# Minibinder design against Myosin_tail_1 domain-containing protein

The target is Myosin_tail_1 domain-containing protein.

Target sequence: MAASSKLEEEQSLVSKLQKQIKDLETRISELEEDLEQERQSRSKSDRTRSELQRELEELSERLDEQGGATAAQIELNKKREAEMAKLKRDLEVFTL

Starting binder sequence: MSIREEIRELIEEFERLEDAFFRSSEFFQKAQIEAIYVGERTGISPSELVRAVSEVQEEVADRMIERLKRILERIRELKAEL

Here is the predicted structure of the unmutated complex.
């Protein structure tokens, strides 16, 4: 096999790998944008739920004489979110 | 499907259901607040309207949390086999 033929094969392989690297870099950039968008959406939802919880607490004080259903719902909301936080920590421990 | 692939799919399912849980929680908190205002405007008991919304939320939230627990248990079982 001539030395120039082996060089051409190596140059073709390098060109193919460079194209694959560029394609991967594009895909990585798209994933990074998607992840940032999801992070922003989650942060907004967290703030909204906190504001709603505060409003429910204020309304519960007004409605206290009507049997405490609103107060019970506020405590249940807190319990559910605390339980979800625990499950997420358990998942994160499993993925280490 | 390999064990590692099955674990990865379960993690993705967990994360999709986690997102759905928080979206659902936001929706139901808005519904609870609206039920109070509707009750005040219409003379229908705010407590009864909140209770009705809460019963639906409780069923939905309990099912989501139970499914999340089953996913975690399955992941734990699969990791023990590695």
């Amino acid at each position: 096999m001539a030395a120039s033929s082996k060089l051409e094969e190596e140059q073709s392989l390098v060109s193919k790998l460079q194209k694959q690297i560029k394609d991967l870099e594009t895909r990585i950039s798209e994933l990074e944008e998607d992840l940032e968008q999801e992070r922003q959406s989650r942060s907004k939802s967290d703030r909204t739920r906190s504001e709603l919880q505060r409003e429910l607490e204020e309304l519960s004080e007004r409605l206290d004489e009507q049997g405490g259903a609103t107060a019970a719902q506020i405590e249940l909301n807190k319990k559910r979110e605390a339980e979800m936080a625990k499950l997420k920590r358990d998942l994160e421990v499993f993925t280490l | 499907m390999s064990i590692r692939e099955e674990i990865r799919e379960l993690i993705e399912e967990f994360e999709r259901l986690e997102d759905a849980f928080f979206r659902s929680s936001e929706f139901f908190q808005k519904a609870q607040i609206e039920a109070i205002y509707v009750g005040e405007r219409t003379g229908i008991s705010p407590s009864e309207l909140v209770r009705a919304v809460s019963e639906v939320q409780e069923e939905v939230a309990d099912r989501m949390i139970e499914r999340l627990k089953r996913i975690l248990e399955r992941i734990r079982e699969l990791k023990a086999e590695l």

Every structure and binding outcome described here is a computational prediction, not a measurement.

## The ends of helix 2 and the salt bridges of helix 1

The first mutant carries S47D, near the start of binder helix 2, where the serine hydrogen-bonds to the backbone of target Q66. Where this swap is made, predicted affinity slips, and the starting design remains the current lead. The mutant cannot be placed reliably on the target. One possible reason is that aspartate cannot donate a hydrogen bond as serine does.

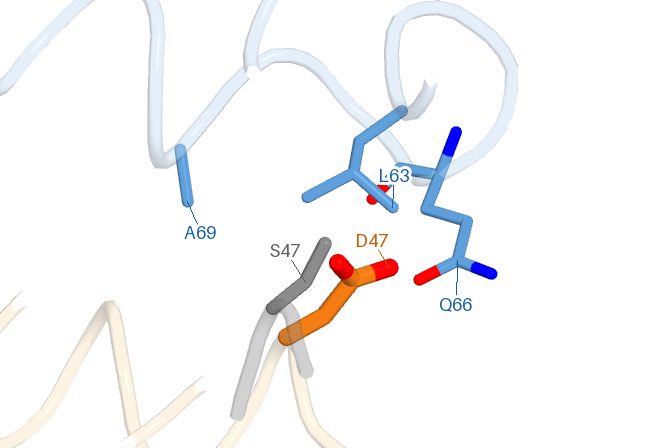
S47D laid onto the earlier pose, with the old side chain in gray, the new one in orange, and target L63, Q66 and A69 in blue. Each close-up shows one of several predicted models, with close polar atoms joined by dashes; the description keeps to bonds found in a majority of the models.

E18Q neutralizes a helix 1 glutamate that forms salt bridges with target R42 and K88 and lies against target M84. The E18Q variant is predicted to bind worse, and its position is uncertain. Glutamine has nearly the same shape as glutamate, so the missing charge is the likely cause.

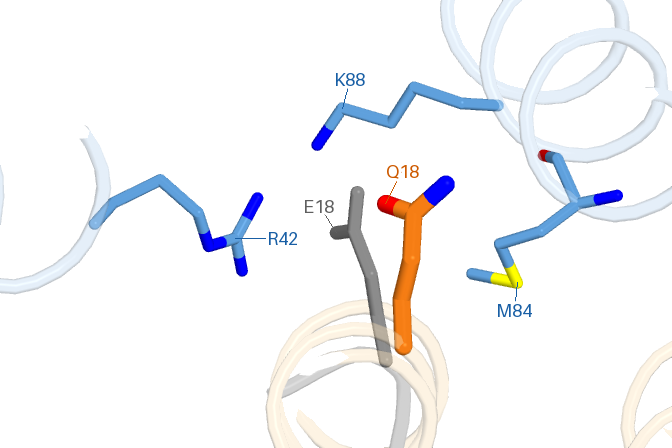
E18Q laid onto the earlier pose, beside target R42, M84 and K88.

E18D keeps the charge that pairs with target R42 and K88 but shortens the side chain by one carbon. The predicted consequence is weakened binding, with no dependable bound arrangement. Charge alone seems insufficient: the carboxylate probably needs the full length of glutamate to reach its partners.

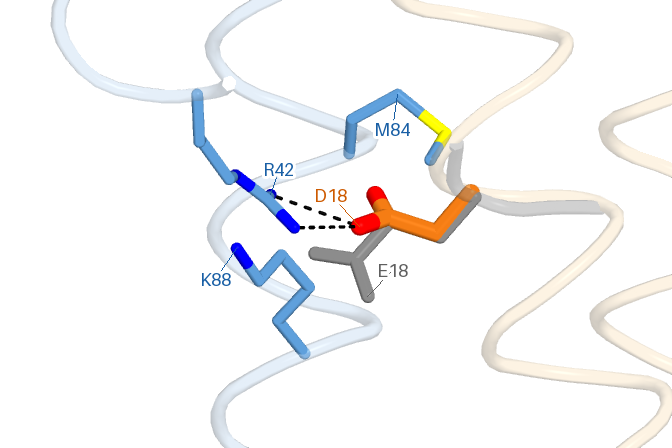
E18D with target R42, M84 and K88.

At the far end of helix 2, K79L replaces a lysine that rests on target F94 and hydrogen-bonds to its backbone. With K79L, the modelled hold on the target is about unchanged, and the swap is not kept. The binder sits differently, however, with its L79 against target V14, L17, Q18 and I21. The tie therefore says little about whether leucine suits the original site.

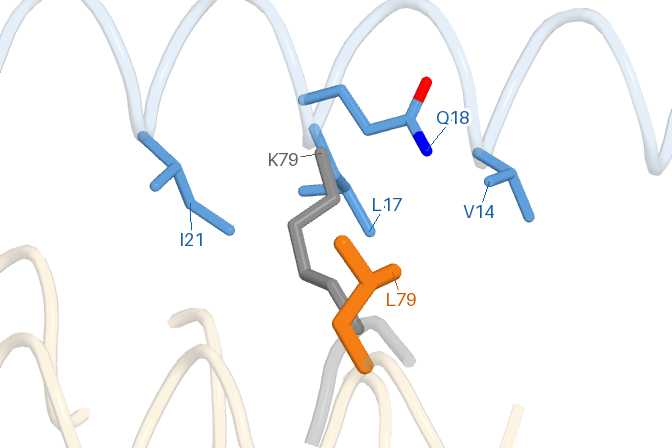
K79L with the old binder laid onto the new pose, beside target V14, L17, Q18 and I21.

## The middle of the helices and their connecting loop

Q57E puts a charge on a helix 2 residue that hydrogen-bonds to target Q73 and N77. The computed change in binding is a decrease, and no trustworthy placement emerges. Glutamine both donates and accepts hydrogen bonds, whereas glutamate only accepts, which may make it a poorer partner for these neutral amides.

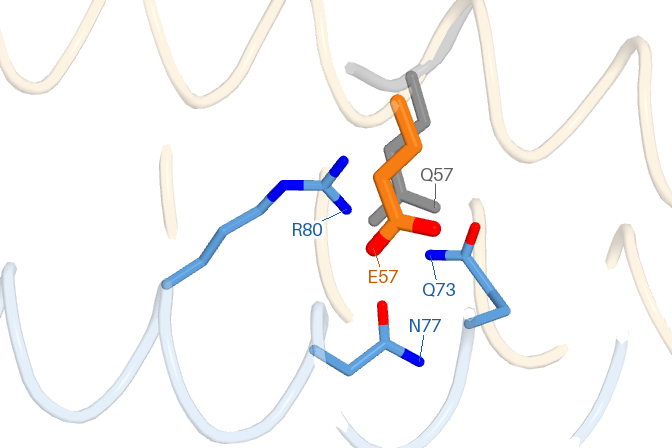
Q57E laid onto the earlier pose, near target Q73, N77 and R80.

I65A trims a helix 2 isoleucine that leans on target E83. Predicted binding moves sharply downward, and the mutant has no well-defined position. That contact alone hardly explains so large a loss. The isoleucine may also fill space that supports the neighbouring hydrophobic side chains of the binder.

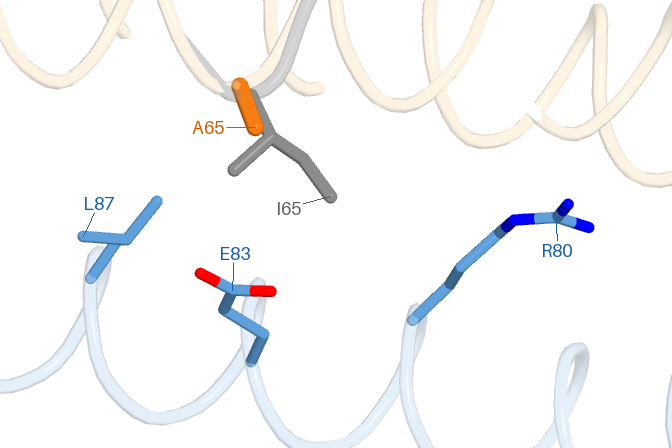
I65A laid onto the earlier pose, near target R80, E83 and L87.

E18R reverses the charge of the binder glutamate that bridges target R42 and K88. Where this swap is made, predicted affinity falls steeply. No reliable complex is found, but an arginine here would presumably repel both basic partners. Together with E18Q and E18D, this suggests that the position needs both negative charge and reach.

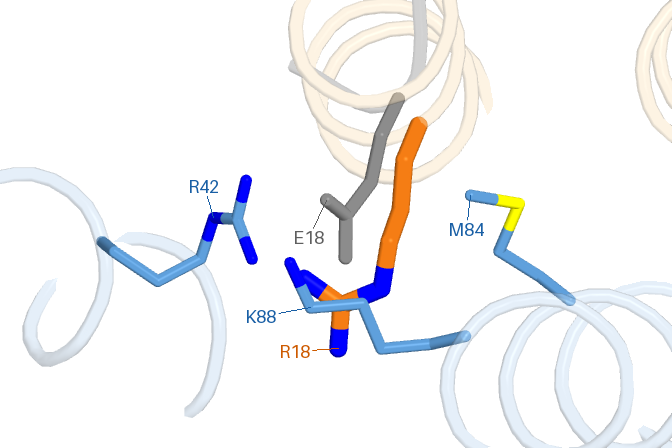
E18R laid onto the earlier pose, beside target R42, M84 and K88.

S45T adds a methyl group in the loop between the binder's helices, where the serine has no lasting contact with the target. The S45T variant is expected to bind about as well and is not carried forward. Threonine also stays clear of the target, which probably explains why the swap matters so little.

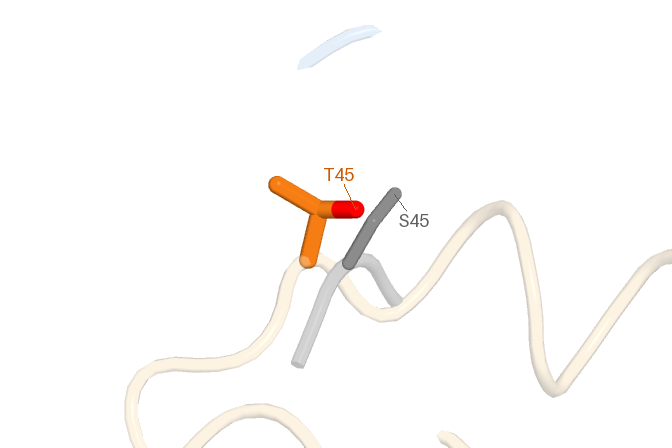
S45T with the old binder laid onto the new pose and no target residue close enough to draw.

F21M replaces a helix 1 aromatic ring that lies against target R80 and M84. The predicted consequence is greatly weakened binding, with no settled placement. Methionine is hydrophobic too, but it is narrow and flexible, and probably cannot match the broad, rigid surface that the ring offers these long side chains.

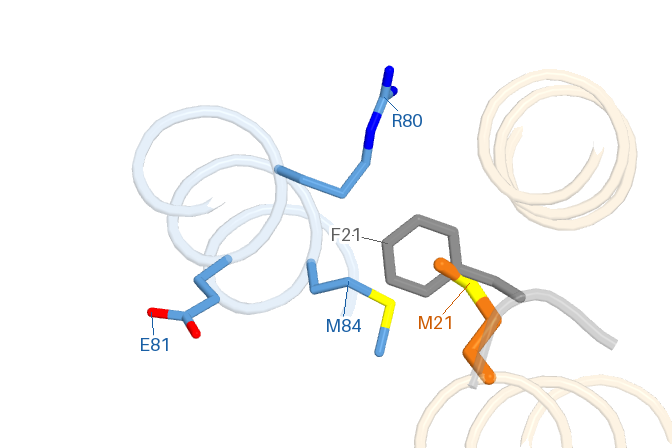
F21M with target R80, E81 and M84.

## The surface facing target L52 to N77

I33H changes a helix 1 isoleucine nestled among target L52, E55, L56 and L59. With I33H, the modelled hold on the target loosens greatly, and the new contacts cannot be read with confidence. A flat, polar imidazole is probably a poor match for this leucine-rich patch in both shape and chemistry.

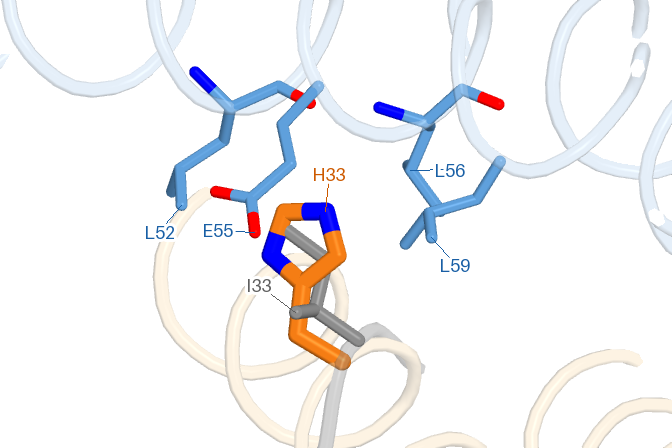
I33H laid onto the earlier pose, among target L52, E55, L56 and L59.

E58M gives helix 2 a hydrophobic side chain where glutamate touches target L76. The computed change in binding is a decrease, and the binder's position becomes uncertain. The leucine contact does not explain this. Target R80 is close by, so the loss of a favourable charge attraction may be responsible.

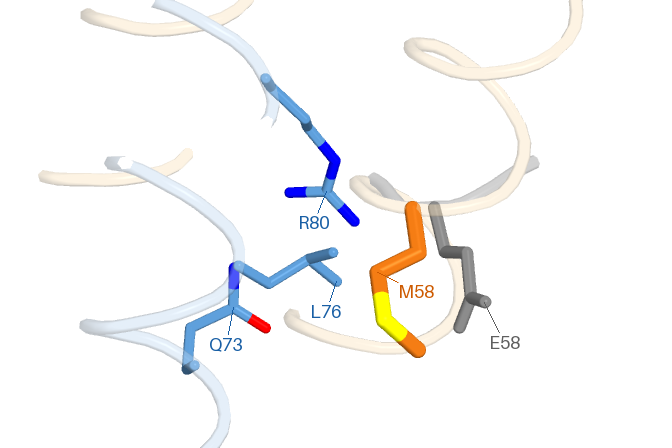
E58M laid onto the earlier pose, near target Q73, L76 and R80.

I33A cuts the isoleucine among target L52, E55, L56 and L59 down to a methyl group. The predicted direction of binding is steeply downward, with no convincing bound arrangement. Since small, nonpolar alanine and larger, polar histidine both fare badly, the patch appears to need hydrophobic bulk of a fitting shape.

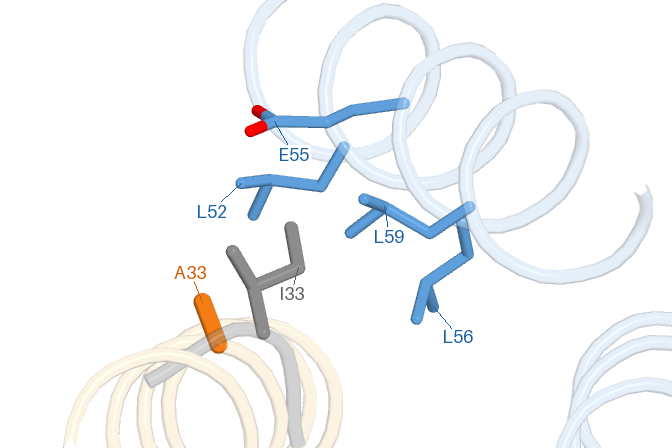
I33A laid onto the earlier pose, among target L52, E55, L56 and L59.

Q32L replaces the neighbouring helix 1 glutamine, which touches target Q73 and hydrogen-bonds to target N77. Where this swap is made, predicted affinity climbs, and the mutant becomes the current lead. Binder L32 meets target L56, while binder Q29 settles against target R49 and gains hydrogen bonds to its backbone and to target Q53. Binder S54 and Q57 lose their hydrogen bonds to target Q73. Wider coverage of the leucine patch, along with the new polar contacts, probably outweighs those losses.

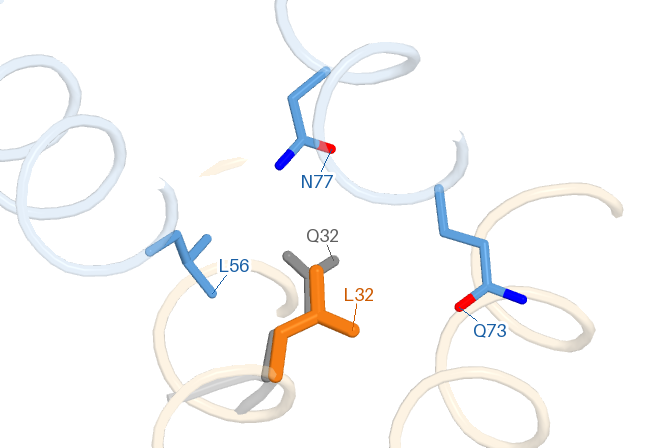
Q32L with target L56, Q73 and N77.

On this lead, Y37K replaces a helix 1 tyrosine that hydrogen-bonds to target E55 and covers target L59. The Y37K variant is predicted to bind worse and is dropped. Lysine forms a salt bridge with target E55 but gives up the leucine contact. Binder S54 regains its bond to target Q73, while binder Q29 loses its bond to the target R49 backbone and binder V50 parts from target T70. The salt bridge apparently does not repay the loss of the ring's packing.

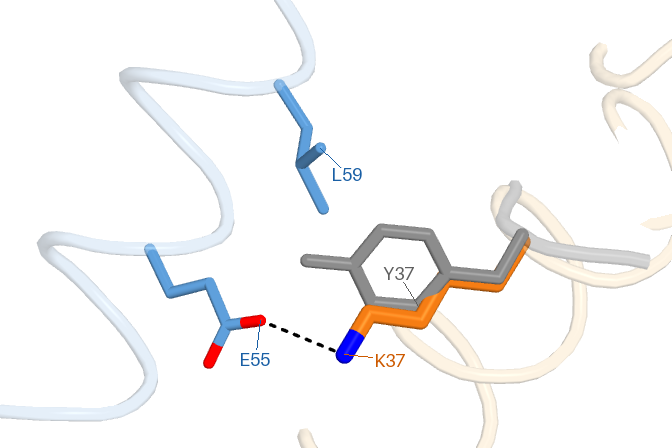
Y37K with target E55 and L59.

## Polar contacts along helix 1 and either end of helix 2

S25Q lengthens a helix 1 residue whose hydroxyl hydrogen-bonds to target E81. The predicted consequence is strengthened binding, so S25Q joins Q32L in the current lead. The glutamine only grazes target R49, N77 and R80, and its own contacts do not explain the gain. The benefit may come from small shifts elsewhere: binder E15 gains a salt bridge with target K88, binder L32 reaches target Q73, and binder V50 meets target A69. Binder Q29, however, loses its bond to the target R49 backbone.

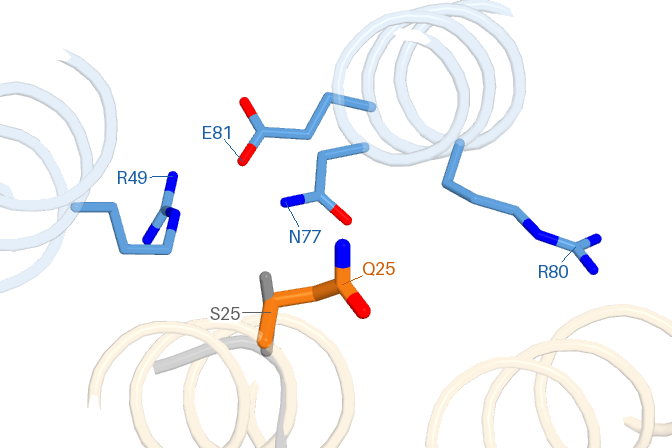
S25Q with target R49, N77, R80 and E81.

S47D is now made on this lead, in which the serine at the start of helix 2 just brushes target A69. With S47D, the modelled hold on the target tightens, and the swap is kept. The aspartate lies against target Q66 and A69 and hydrogen-bonds to the backbone of target G68 and A69. Binder I36 and P46 gain contact with target T70 and Q66 respectively, and binder Q29 recovers its bond to the target R49 backbone, while binder F22 leaves target E81.

The carboxylate probably caps backbone NH groups exposed at the start of a target helix. The same swap lowers predicted binding in the starting design, so Q32L, S25Q or both may position it to accept these bonds, at a point where serine no longer has a hydrogen bond to lose.

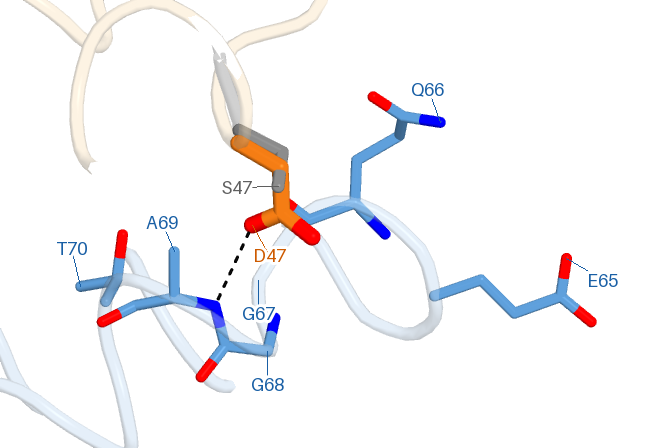
S47D with the target stretch from E65 to T70.

D19L replaces a helix 1 aspartate that forms a salt bridge with target R42. The computed change in binding is essentially none, and the current lead stands. Leucine finds no consistent partner on the target. The bridge seems dispensable, perhaps because binder E18 already pairs with the same arginine.

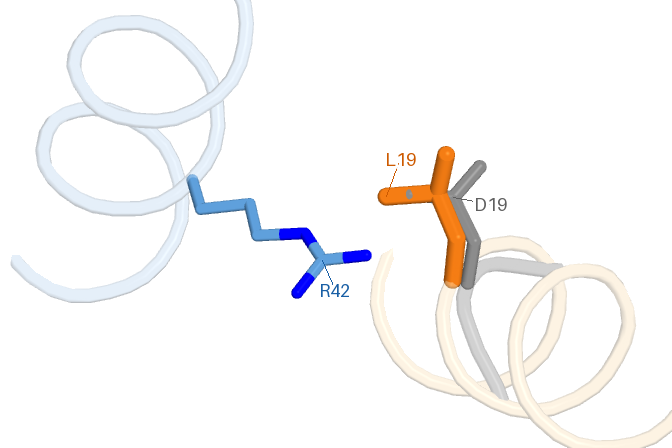
D19L with target R42.

L72M alters a helix 2 leucine that sits among target L87, D90, L91 and F94. Predicted binding moves neither clearly up nor down, and the swap is not kept. Methionine loses target L87 but retains the rest, while binder F22 regains contact with target E81. This site appears to tolerate another hydrophobic side chain of similar size.

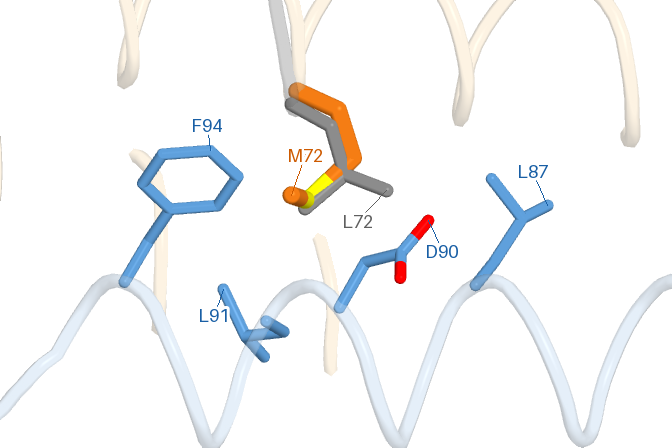
L72M with target L87, D90, L91 and F94.

Q29A shortens a helix 1 glutamine that lies along target R49, L52 and L56 and hydrogen-bonds to target Q53 and the R49 backbone. Where this swap is made, predicted affinity is roughly preserved, and the current lead keeps its glutamine. Alanine touches only target L52. Binder E26 gains packing against target S45, binder I65 shifts from target L87 to E83, and target R42 loses its bridge to binder E18 while coming close to the like-charged binder R23. These contacts do not explain the tie, though the glutamine's hydrogen bonds may be worth little more than those it would make with water.

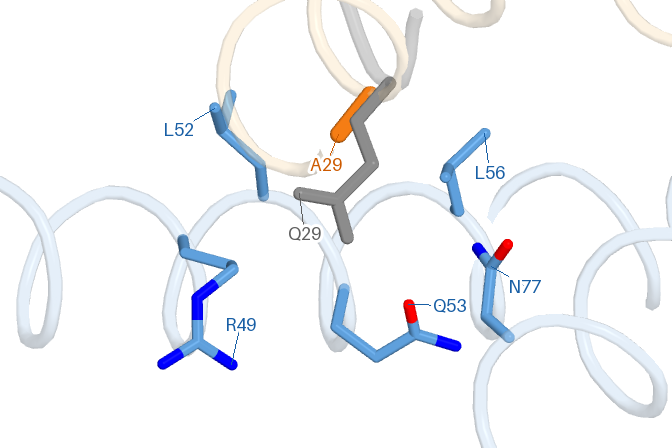
Q29A with target R49, L52, Q53, L56 and N77.

## The whole interface

The best design overall carries Q32L, S25Q and S47D. It is predicted to bind far better than the starting design, and its interface is modelled with confidence.

Final binder sequence: MSIREEIRELIEEFERLEDAFFRSQEFFQKALIEAIYVGERTGISPDELVRAVSEVQEEVADRMIERLKRILERIRELKAEL

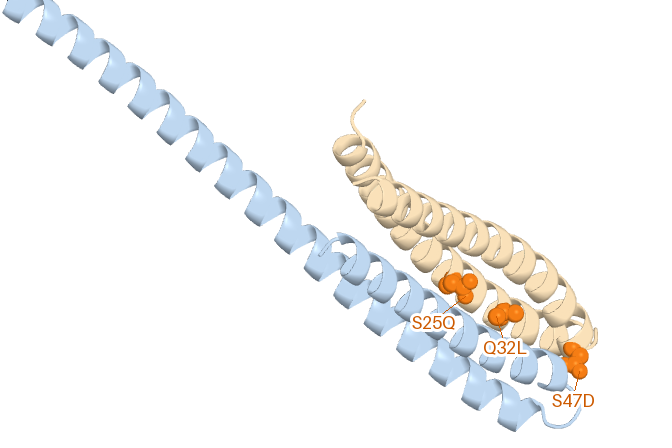
The final complex, with the target in pale blue, the binder in pale orange, and the side chains changed by Q32L, S25Q and S47D as orange spheres.

The predictions favour a binder that covers two hydrophobic stretches of this target. Target L52, L56, L59 and L63 take binder L32, I33, I36 and Y37, which offer branched aliphatic side chains with an aromatic ring alongside. Target M84, L87, L91 and F94 take binder F14, F21, I65, L68 and L72. Here the ring at position 21 and the bulk at 65 appear especially important, while 72 accepts methionine. Binder F14, I36 and L68 are untested, so their roles rest on modelled contacts alone.

Among the binder's polar positions, the predictions favour glutamate at 18 for target R42 and K88, a neutral amide at 57 for target Q73 and N77, and glutamate at 58, which pairs with target R80 in the final design. They prefer glutamine to serine at 25, and they favour aspartate at 47 against the target backbone once L32 and Q25 are present. Binder positions 19, 29 and 45 tolerate the swaps tried.

The changes to avoid, on these predictions, are shrinking binder I33 or I65, making position 33 polar, and giving up the rings at 21 or 37. They also argue against adding a negative charge at 57, removing the one at 58, and shortening, neutralizing or, above all, reversing the charge of the glutamate at 18.